The starting design is a 118-residue nanobody, modelled against a DUF4279 domain-containing protein from Gammaproteobacteria. All structures and binding effects here are computed predictions and may be mistaken.

Target: MNQSDNSVFTIYREGYFDFEEISQTLKMVPDKATVATDKAKNTCWKLLSSNKDCHLEEQLEYWIVLLLPKSNELRELKENGWIIELDCLVQSDEGSAVVNLEPKLLQELSKLHVALTIRMWA

Starting binder: QVQLVESGGGLVQAGGSLRLSCVVSGSYDGVLRMGWYRQAPGKQRELVAAIRFTGRTNYVDSVKGRFTISKDNAKKTVYLQMNSLKPEDTADYFCNLVKATYPPEDVWGQGTQVTVSS

Modelled complex:
């Protein structure tokens, strides 16, 4: 009712790099990809959540199931200098927001070895 | 290619029990969740029970305490144990599977009829 959750799978690094290496390594097409500019220092490759109607925990479940089979590829990208994160936005118009990360979910999420960034706007 | 085959439906007296089975043929990798939906004549299809890859379950309020969803990964099978059946549970029951592709994909079974007589 009063909380809107969003998550973006983001791979980036500072500098001018060919984001096609990410697409080829993961065998995936990004929703958005940009090369660094003078104003935006990062080269980025992103997948947007297709499940924004769910709370963040269910969105994270989806990312885990999608990405765990690609764990070796993600590690290869990190070794090549890419930063990998799940960039989450939690918004509430009532002054508080709830994110419930149960132990099983955290255990599975940790297997991805990617950063979880949660930004909260209330 | 993933296909779902339901079984276990039939005619039962009120207060009785049935166990529905849904067998997955094809790849069982990348399954985000499985569940059971039902549709009575003239009504919209509604979620009955779901089990997520973490094992967490959820149920529609009208079946809580009476129905139990479970899975056997070795047999690629999800079950719905339906106890204390009521005439209101009469419906076609459909197995659903969601694959975590990008975007996610739903797979549906053909359904199995459950009829509960008073």
């Amino acid at each position: 009712m009063n909380q809107s959750d969003n998550s973006v799978f983001t791979i980036y690094r500072e500098g001018y790099f060919d984001f096609e290496e990410i697409s080829q390594t993961l065998k995936m097409v990004p929703d958005k990809a940009t090369v660094a500019t003078d104003k935006a220092k990062n080269t980025c490759w992103k997948l947007l959540s297709s499940n924004k109607d769910c709370h963040l925990e269910e969105q994270l479940e989806y990312w885990i199931v999608l990405l765990l089979p690609k764990s070796n590829e993600l590690r290869e990208l990190k070794e090549n200098g890419w930063i990998i994160e799940l960039d989450c936005l939690v918004q509430s118009d009532e002054g508080s927001a709830v994110v419930n990360l149960e132990p099983k979910l955290l255990q599975e999420l940790s297997k991805l070895h990617v950063a979880l960034t949660i930004r909260m706007w209330a | 290619q993933v296909q779902l085959v339901e079984s276990g439906g039939g005619l039962v007296q009120a207060g009785g029990s049935l166990r529905l089975s849904c067998v997955v043929s094809g790849s069982y990798d990348g399954v985000l969740r499985m569940g059971w939906y039902r549709q009575a004549p003239g009504k919209q299809r509604e979620l009955v029970a779901a089990i997520r890859f973490t094992g967490r379950t959820n149920y529609v309020d009208s079946v809580k305490g009476r129905f139990t969803i479970s899975k056997d990964n070795a047999k690629k099978t999800v079950y719905l144990q339906m106890n204390s059946l009521k005439p209101e549970d009469t419906a076609d029951y459909f197995c659903n599977l969601v694959k975590a592709t990008y975007p996610p994909e739903d797979v549906w079974g053909q359904g199995t009829q459950v009829t509960v007589s008073s």

Residues are numbered sequentially along each chain, not by an antibody scheme. The binder's three CDR loops gather around a target helix carrying Glu58, Glu61, Tyr62 and Val65. CDR1 touches it through Leu32, CDR2 through Arg52, Phe53 and Thr54, and CDR3 through Ala100, Thr101, Tyr102 and Pro104. Each round mutates the baseline, the best design so far.

## Round 1: positions 54 and 101

Q: Is threonine 54 to alanine, with threonine 101 to valine, a downgrade from the baseline?

A: Yes, a predicted downgrade. Thr54 lies against the target's Glu61, and the backbone of Thr101 hydrogen-bonds to the target's Tyr62. With both hydroxyls gone, the binder cannot be placed reliably, and neither mutation can be blamed alone.

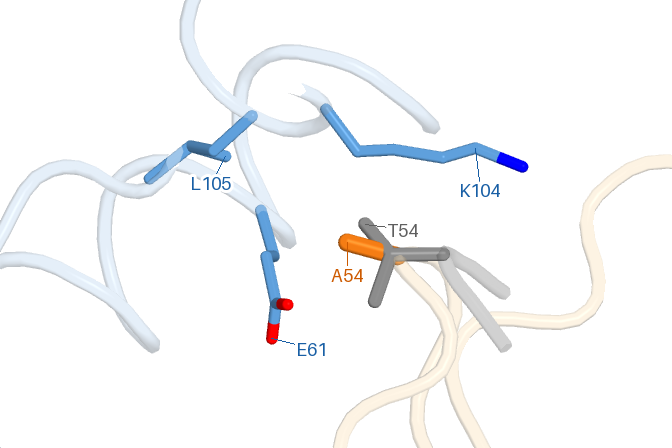
Threonine 54 to alanine near the target's Glu61, Lys104 and Leu105, with the old side chain gray, the new one orange and the target blue. Throughout, dashed lines are the polar contacts of just the one model drawn; the text goes by what most predictions agree on, which may be fewer bonds.

## Round 2: position 32

Q: For binding, is leucine 32 to tyrosine an upgrade or a downgrade?

A: An upgrade in the model, and the new baseline. Tyr32 keeps leucine's contacts with the target's Tyr62 and Val65 but leaves Glu61. The binder's Arg33 gains a salt bridge to Glu58, and its Pro104 reaches Ser50. The broad ring may seat the loops better on the helix.

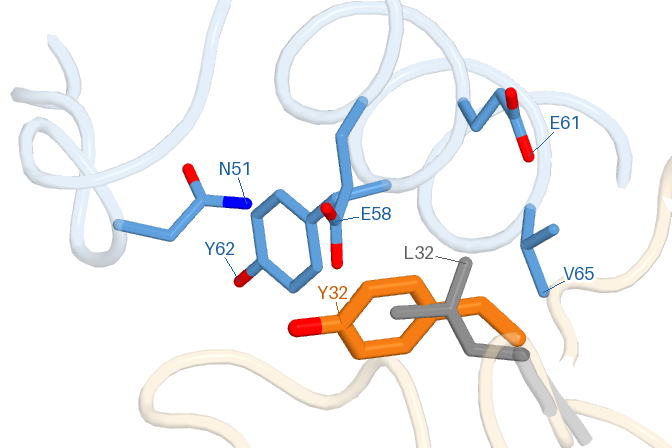
Leucine 32 to tyrosine beside the target's Glu61, Tyr62 and Val65.

## Round 3: position 53

Q: Which way does affinity move with phenylalanine 53 to tyrosine?

A: Predicted affinity stays put, and so does the baseline. The ring still meets the target's Val65 and Glu108. Hydrogen bonds form to Glu108 and, through the backbone, to Glu61, but packing on Ile64 and Glu61 is lost, perhaps an even trade.

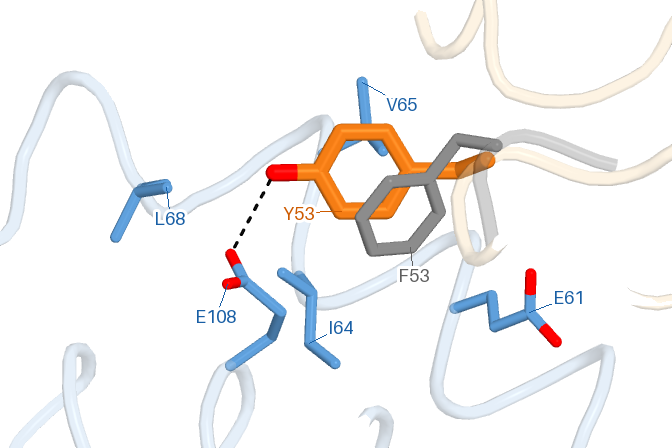
Phenylalanine 53 to tyrosine near the target's Ile64, Val65 and Glu108.

## Round 4: positions 32 and 100

Q: Would tyrosine 32 to leucine, with alanine 100 to serine, help or hurt?

A: The pair is predicted to hurt badly. Both original residues rest on the target's Tyr62 and Val65, with Ala100 also touching Leu66, and the variant has no dependable pose. Losing the ring undoes round 2, and serine may suit this greasy patch poorly, though its share is unknown.

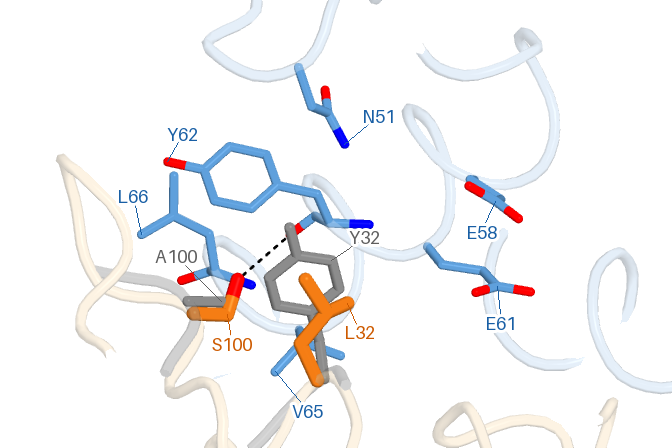
Tyrosine 32 to leucine and alanine 100 to serine around the target's Tyr62, Val65 and Leu66.

## Round 5: position 56

Q: Should arginine 56 to lysine bind worse than the baseline?

A: No, it is expected to bind about the same, so Arg56 stays. Either positive side chain forms a salt bridge with the target's Glu102.

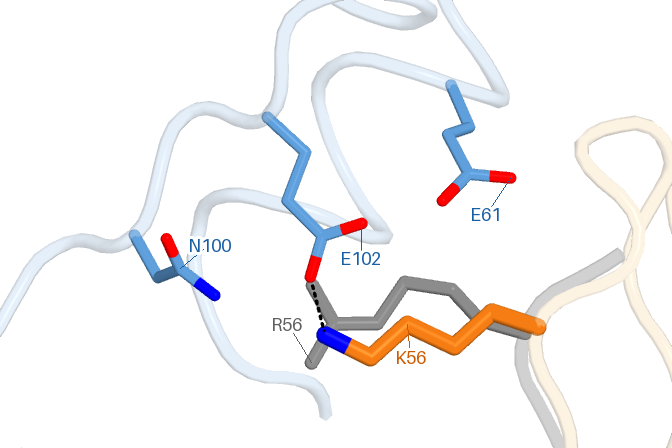
Arginine 56 to lysine near the target's Asn100 and Glu102.

## Round 6: positions 30 and 102

Q: Does glycine 30 to leucine, with tyrosine 102 to arginine, hurt binding?

A: No, the pair helps predicted binding and is carried forward. In CDR1, Leu30 covers the target's Val65, which glycine only grazed. In CDR3, Arg102 turns tyrosine's hydrogen bond with the target's Asp31 into a salt bridge and adds a hydrogen bond to Tyr62. It gives up Met28 but keeps Leu47, Trp63, Leu66 and the bond to Leu48's backbone. The binder's Thr54 also reaches Leu105.

Arginine's long stem and charged tip plausibly suit a hydrophobic site with an acid beside it, but this round cannot divide the credit.

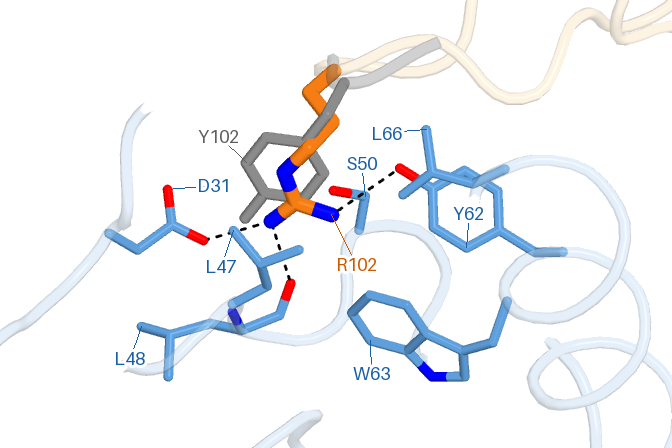
Tyrosine 102 to arginine among the target's Asp31, Leu47, Leu48 and Tyr62.

## Round 7: position 52

Q: Should arginine 52 to leucine count as a downgrade?

A: No, it is a computed upgrade and becomes the baseline. Leu52 still lies on the target's Glu58 and Glu61, without arginine's salt bridges. The binder's Tyr32 now reaches Glu61, Phe53 reaches Leu68 and Arg56 reaches Glu57, while Arg102 leaves Trp63. Exposed salt bridges often contribute little, and the shorter side chain may let its neighbours settle closer.

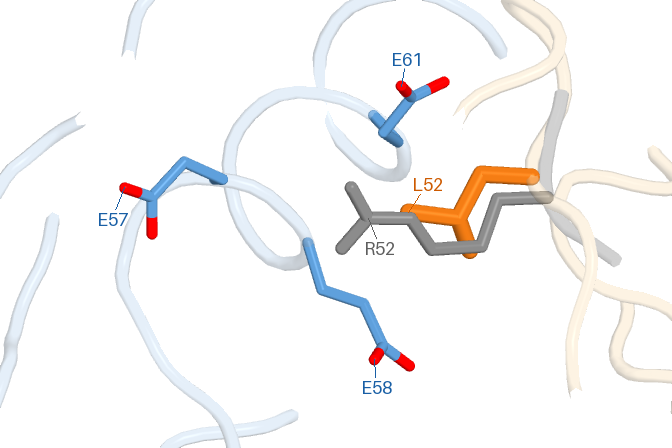
Arginine 52 to leucine against the target's Glu57, Glu58 and Glu61.

## Round 8: position 56

Q: On this baseline, is arginine 56 to lysine an upgrade or a downgrade?

A: Neither; the prediction is a sideways move, and arginine remains. Arg56 touches the target's Glu57, hydrogen-bonds to Asn100's backbone and pairs with Glu102. Lysine merely brushes them, which suggests these contacts count for little.

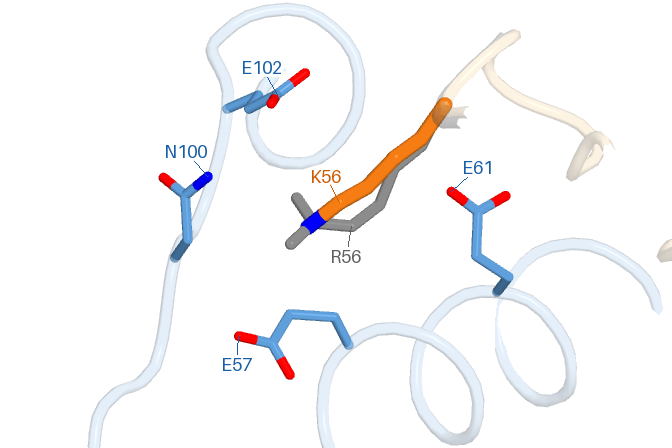
Arginine 56 to lysine near the target's Glu57, Asn100 and Glu102.

## Round 9: positions 52 and 100

Q: Where does affinity go with leucine 52 to arginine plus alanine 100 to serine?

A: Downward, as modelled. Arg52 recovers a salt bridge to the target's Glu61, while Ser100 keeps alanine's packing and hydrogen-bonds to Tyr62's backbone. However, the binder's Phe53 loses Leu68, and its Arg56 loses Glu57 and Asn100. This largely mirrors round 7, so serine need not be the cause.

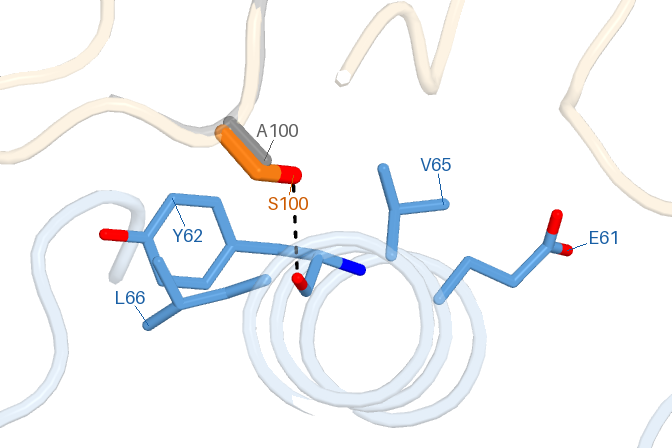
Alanine 100 to serine beside the target's Tyr62, Val65 and Leu66.

## Round 10: position 30

Q: Would leucine 30 to asparagine help or hurt the interaction?

A: Neither, by prediction, and Leu30 stays. Asparagine hardly reaches the target's Val65, so leucine's contact there seems dispensable. That hints that Arg102 matters more in round 6.

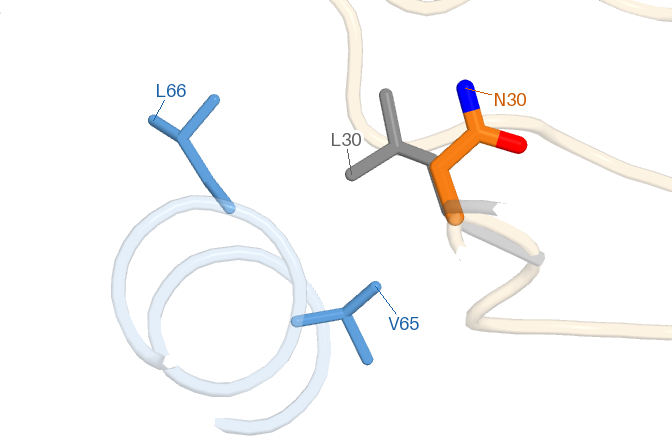
Leucine 30 to asparagine near the target's Val65 and Leu66.

## Round 11: position 56

Q: Should we expect weaker binding from arginine 56 to histidine?

A: No, computed binding matches the baseline, which stands. A hydrogen bond to the target's Glu102 replaces arginine's salt bridge and other contacts. A full positive charge appears unnecessary here.

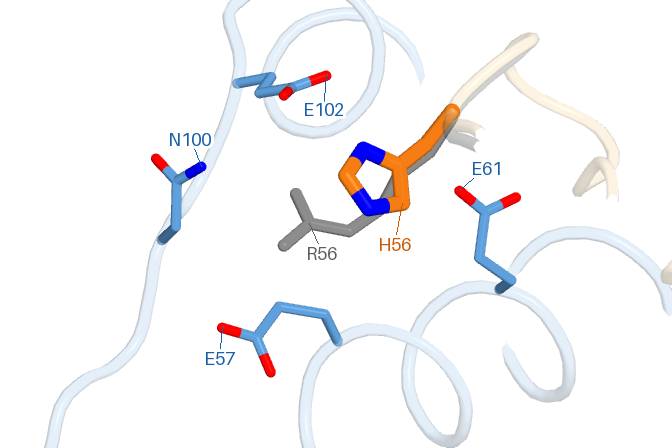
Arginine 56 to histidine near the target's Glu57, Asn100 and Glu102.

## Round 12: position 32

Q: Does tyrosine 32 to asparagine hurt binding?

A: Yes, the model says it does. Tyrosine spans the target's Glu61, Tyr62 and Val65, whereas asparagine reaches only Val65. Like leucine, it probably lacks the breadth to cover this face of the helix.

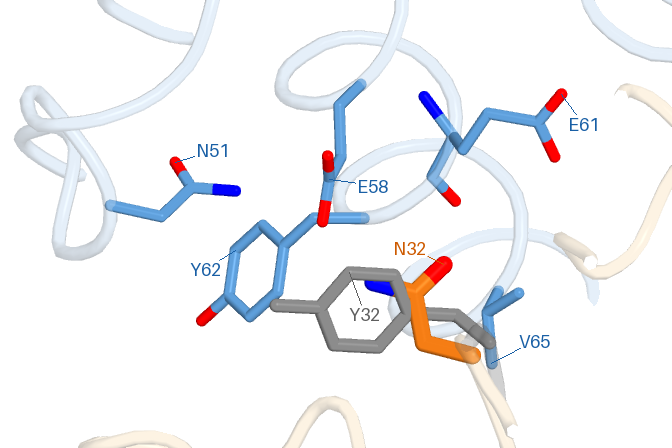
Tyrosine 32 to asparagine beside the target's Glu61, Tyr62 and Val65.

## Round 13: position 53

Q: Is phenylalanine 53 to arginine a step down from the baseline?

A: Yes, a predicted step down. Arginine forms salt bridges with the target's Glu61 and Glu108 but abandons Ile64 and Leu68. The binder's Thr54 also loses its backbone bond to Glu61 and its contacts with Lys104 and Leu105. Charge pairing apparently cannot replace a ring wedged between these helices.

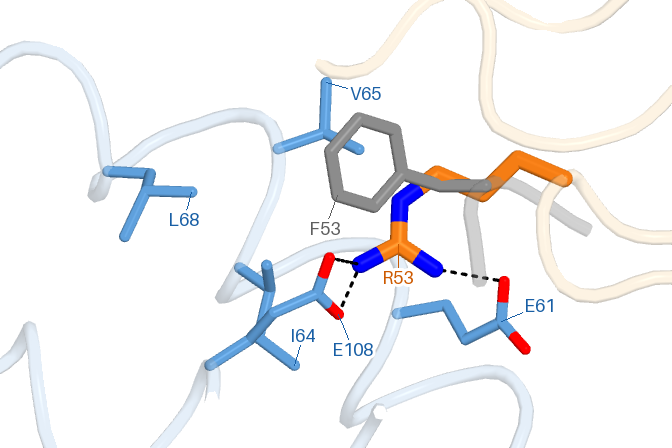
Phenylalanine 53 to arginine among the target's Glu61, Ile64, Leu68 and Glu108.

## Round 14: position 53

Q: Is phenylalanine 53 to tyrosine now an upgrade or a downgrade?

A: Again a sideways move in predicted binding, so Phe53 stays. Tyrosine loses the target's Leu68 but keeps Ile64, Val65, Glu108 and the backbone bond to Glu61. The ring seems to be what counts.

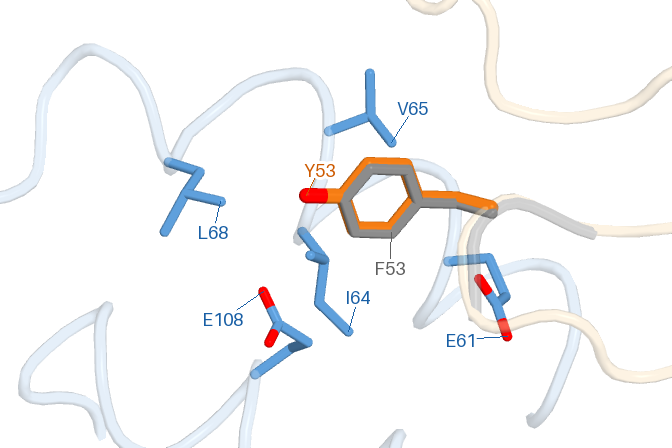
Phenylalanine 53 to tyrosine near the target's Ile64, Val65, Leu68 and Glu108.

## Round 15: position 32

Q: How does affinity shift with tyrosine 32 to phenylalanine?

A: Modelled affinity holds level, and Tyr32 is kept. Both rings cover the target's Glu61, Tyr62 and Val65, so the hydroxyl looks optional.

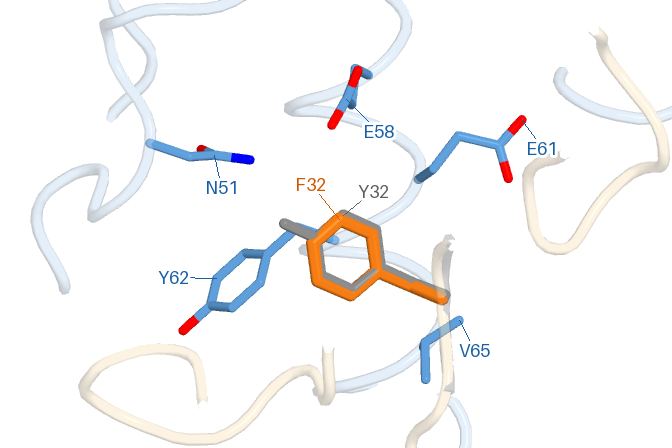
Tyrosine 32 to phenylalanine against the target's Glu61, Tyr62 and Val65.

## Round 16: position 30

Q: Would leucine 30 to methionine help or hurt?

A: Neither is predicted, leaving the baseline unchanged. Methionine extends past the target's Val65 to Leu66, but this position seems largely indifferent to how much it touches.

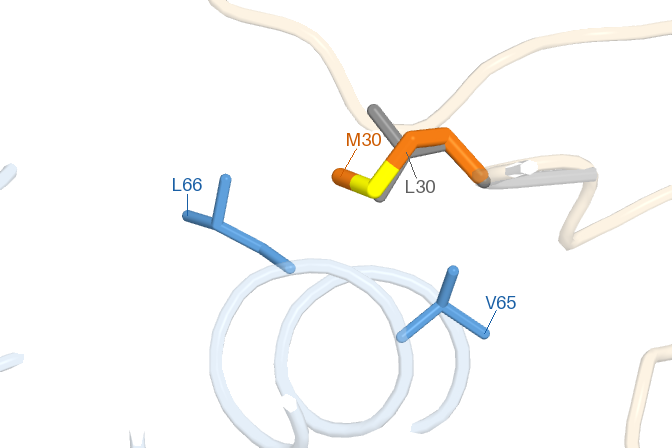
Leucine 30 to methionine near the target's Val65 and Leu66.

## Round 17: position 101

Q: Should threonine 101 to serine bind worse than the baseline?

A: No, expected binding is about the same, and Thr101 remains. The hydrogen bond to the target's Tyr62 comes from the binder's backbone and survives the loss of a methyl group.

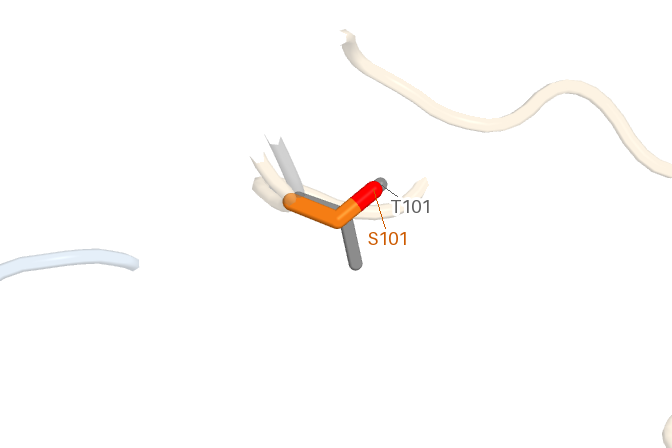
Threonine 101 to serine, with no target residue close enough to be drawn.

## What the target wants

The best design is the one from round 7, carrying glycine 30 to leucine, leucine 32 to tyrosine, arginine 52 to leucine and tyrosine 102 to arginine. It is predicted to bind far better than the start, with a confidently modelled interface.

Best binder: QVQLVESGGGLVQAGGSLRLSCVVSGSYDLVYRMGWYRQAPGKQRELVAAILFTGRTNYVDSVKGRFTISKDNAKKTVYLQMNSLKPEDTADYFCNLVKATRPPEDVWGQGTQVTVSS

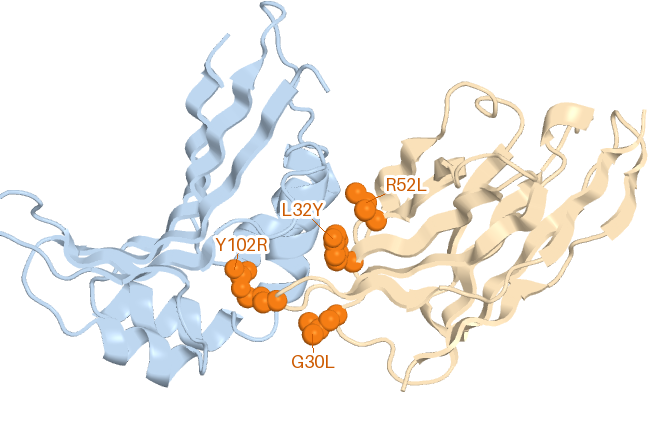
The whole final complex, with the target pale blue, the binder pale orange and the side chains that differ from the start as orange spheres.

The predictions favor aromatic rings at binder positions 32 and 53, covering the target's helix around Tyr62, Ile64 and Val65. Phenylalanine or tyrosine serves at either. They prefer leucine to arginine at 52, and support arginine at 102, reaching the target's Asp31, although it is tested only alongside Leu30. Binder positions 30 and 56 tolerate every replacement tried singly, and 101 accepts serine.

The changes to avoid are giving up either ring, removing the hydroxyls of Thr54 and Thr101 together, and adding arginine merely because a glutamate is near. Ala100 is the safer choice over serine, which appears only in losing pairs. Despite the many acids on this surface, the predictions favor close packing along the helix over extra salt bridges.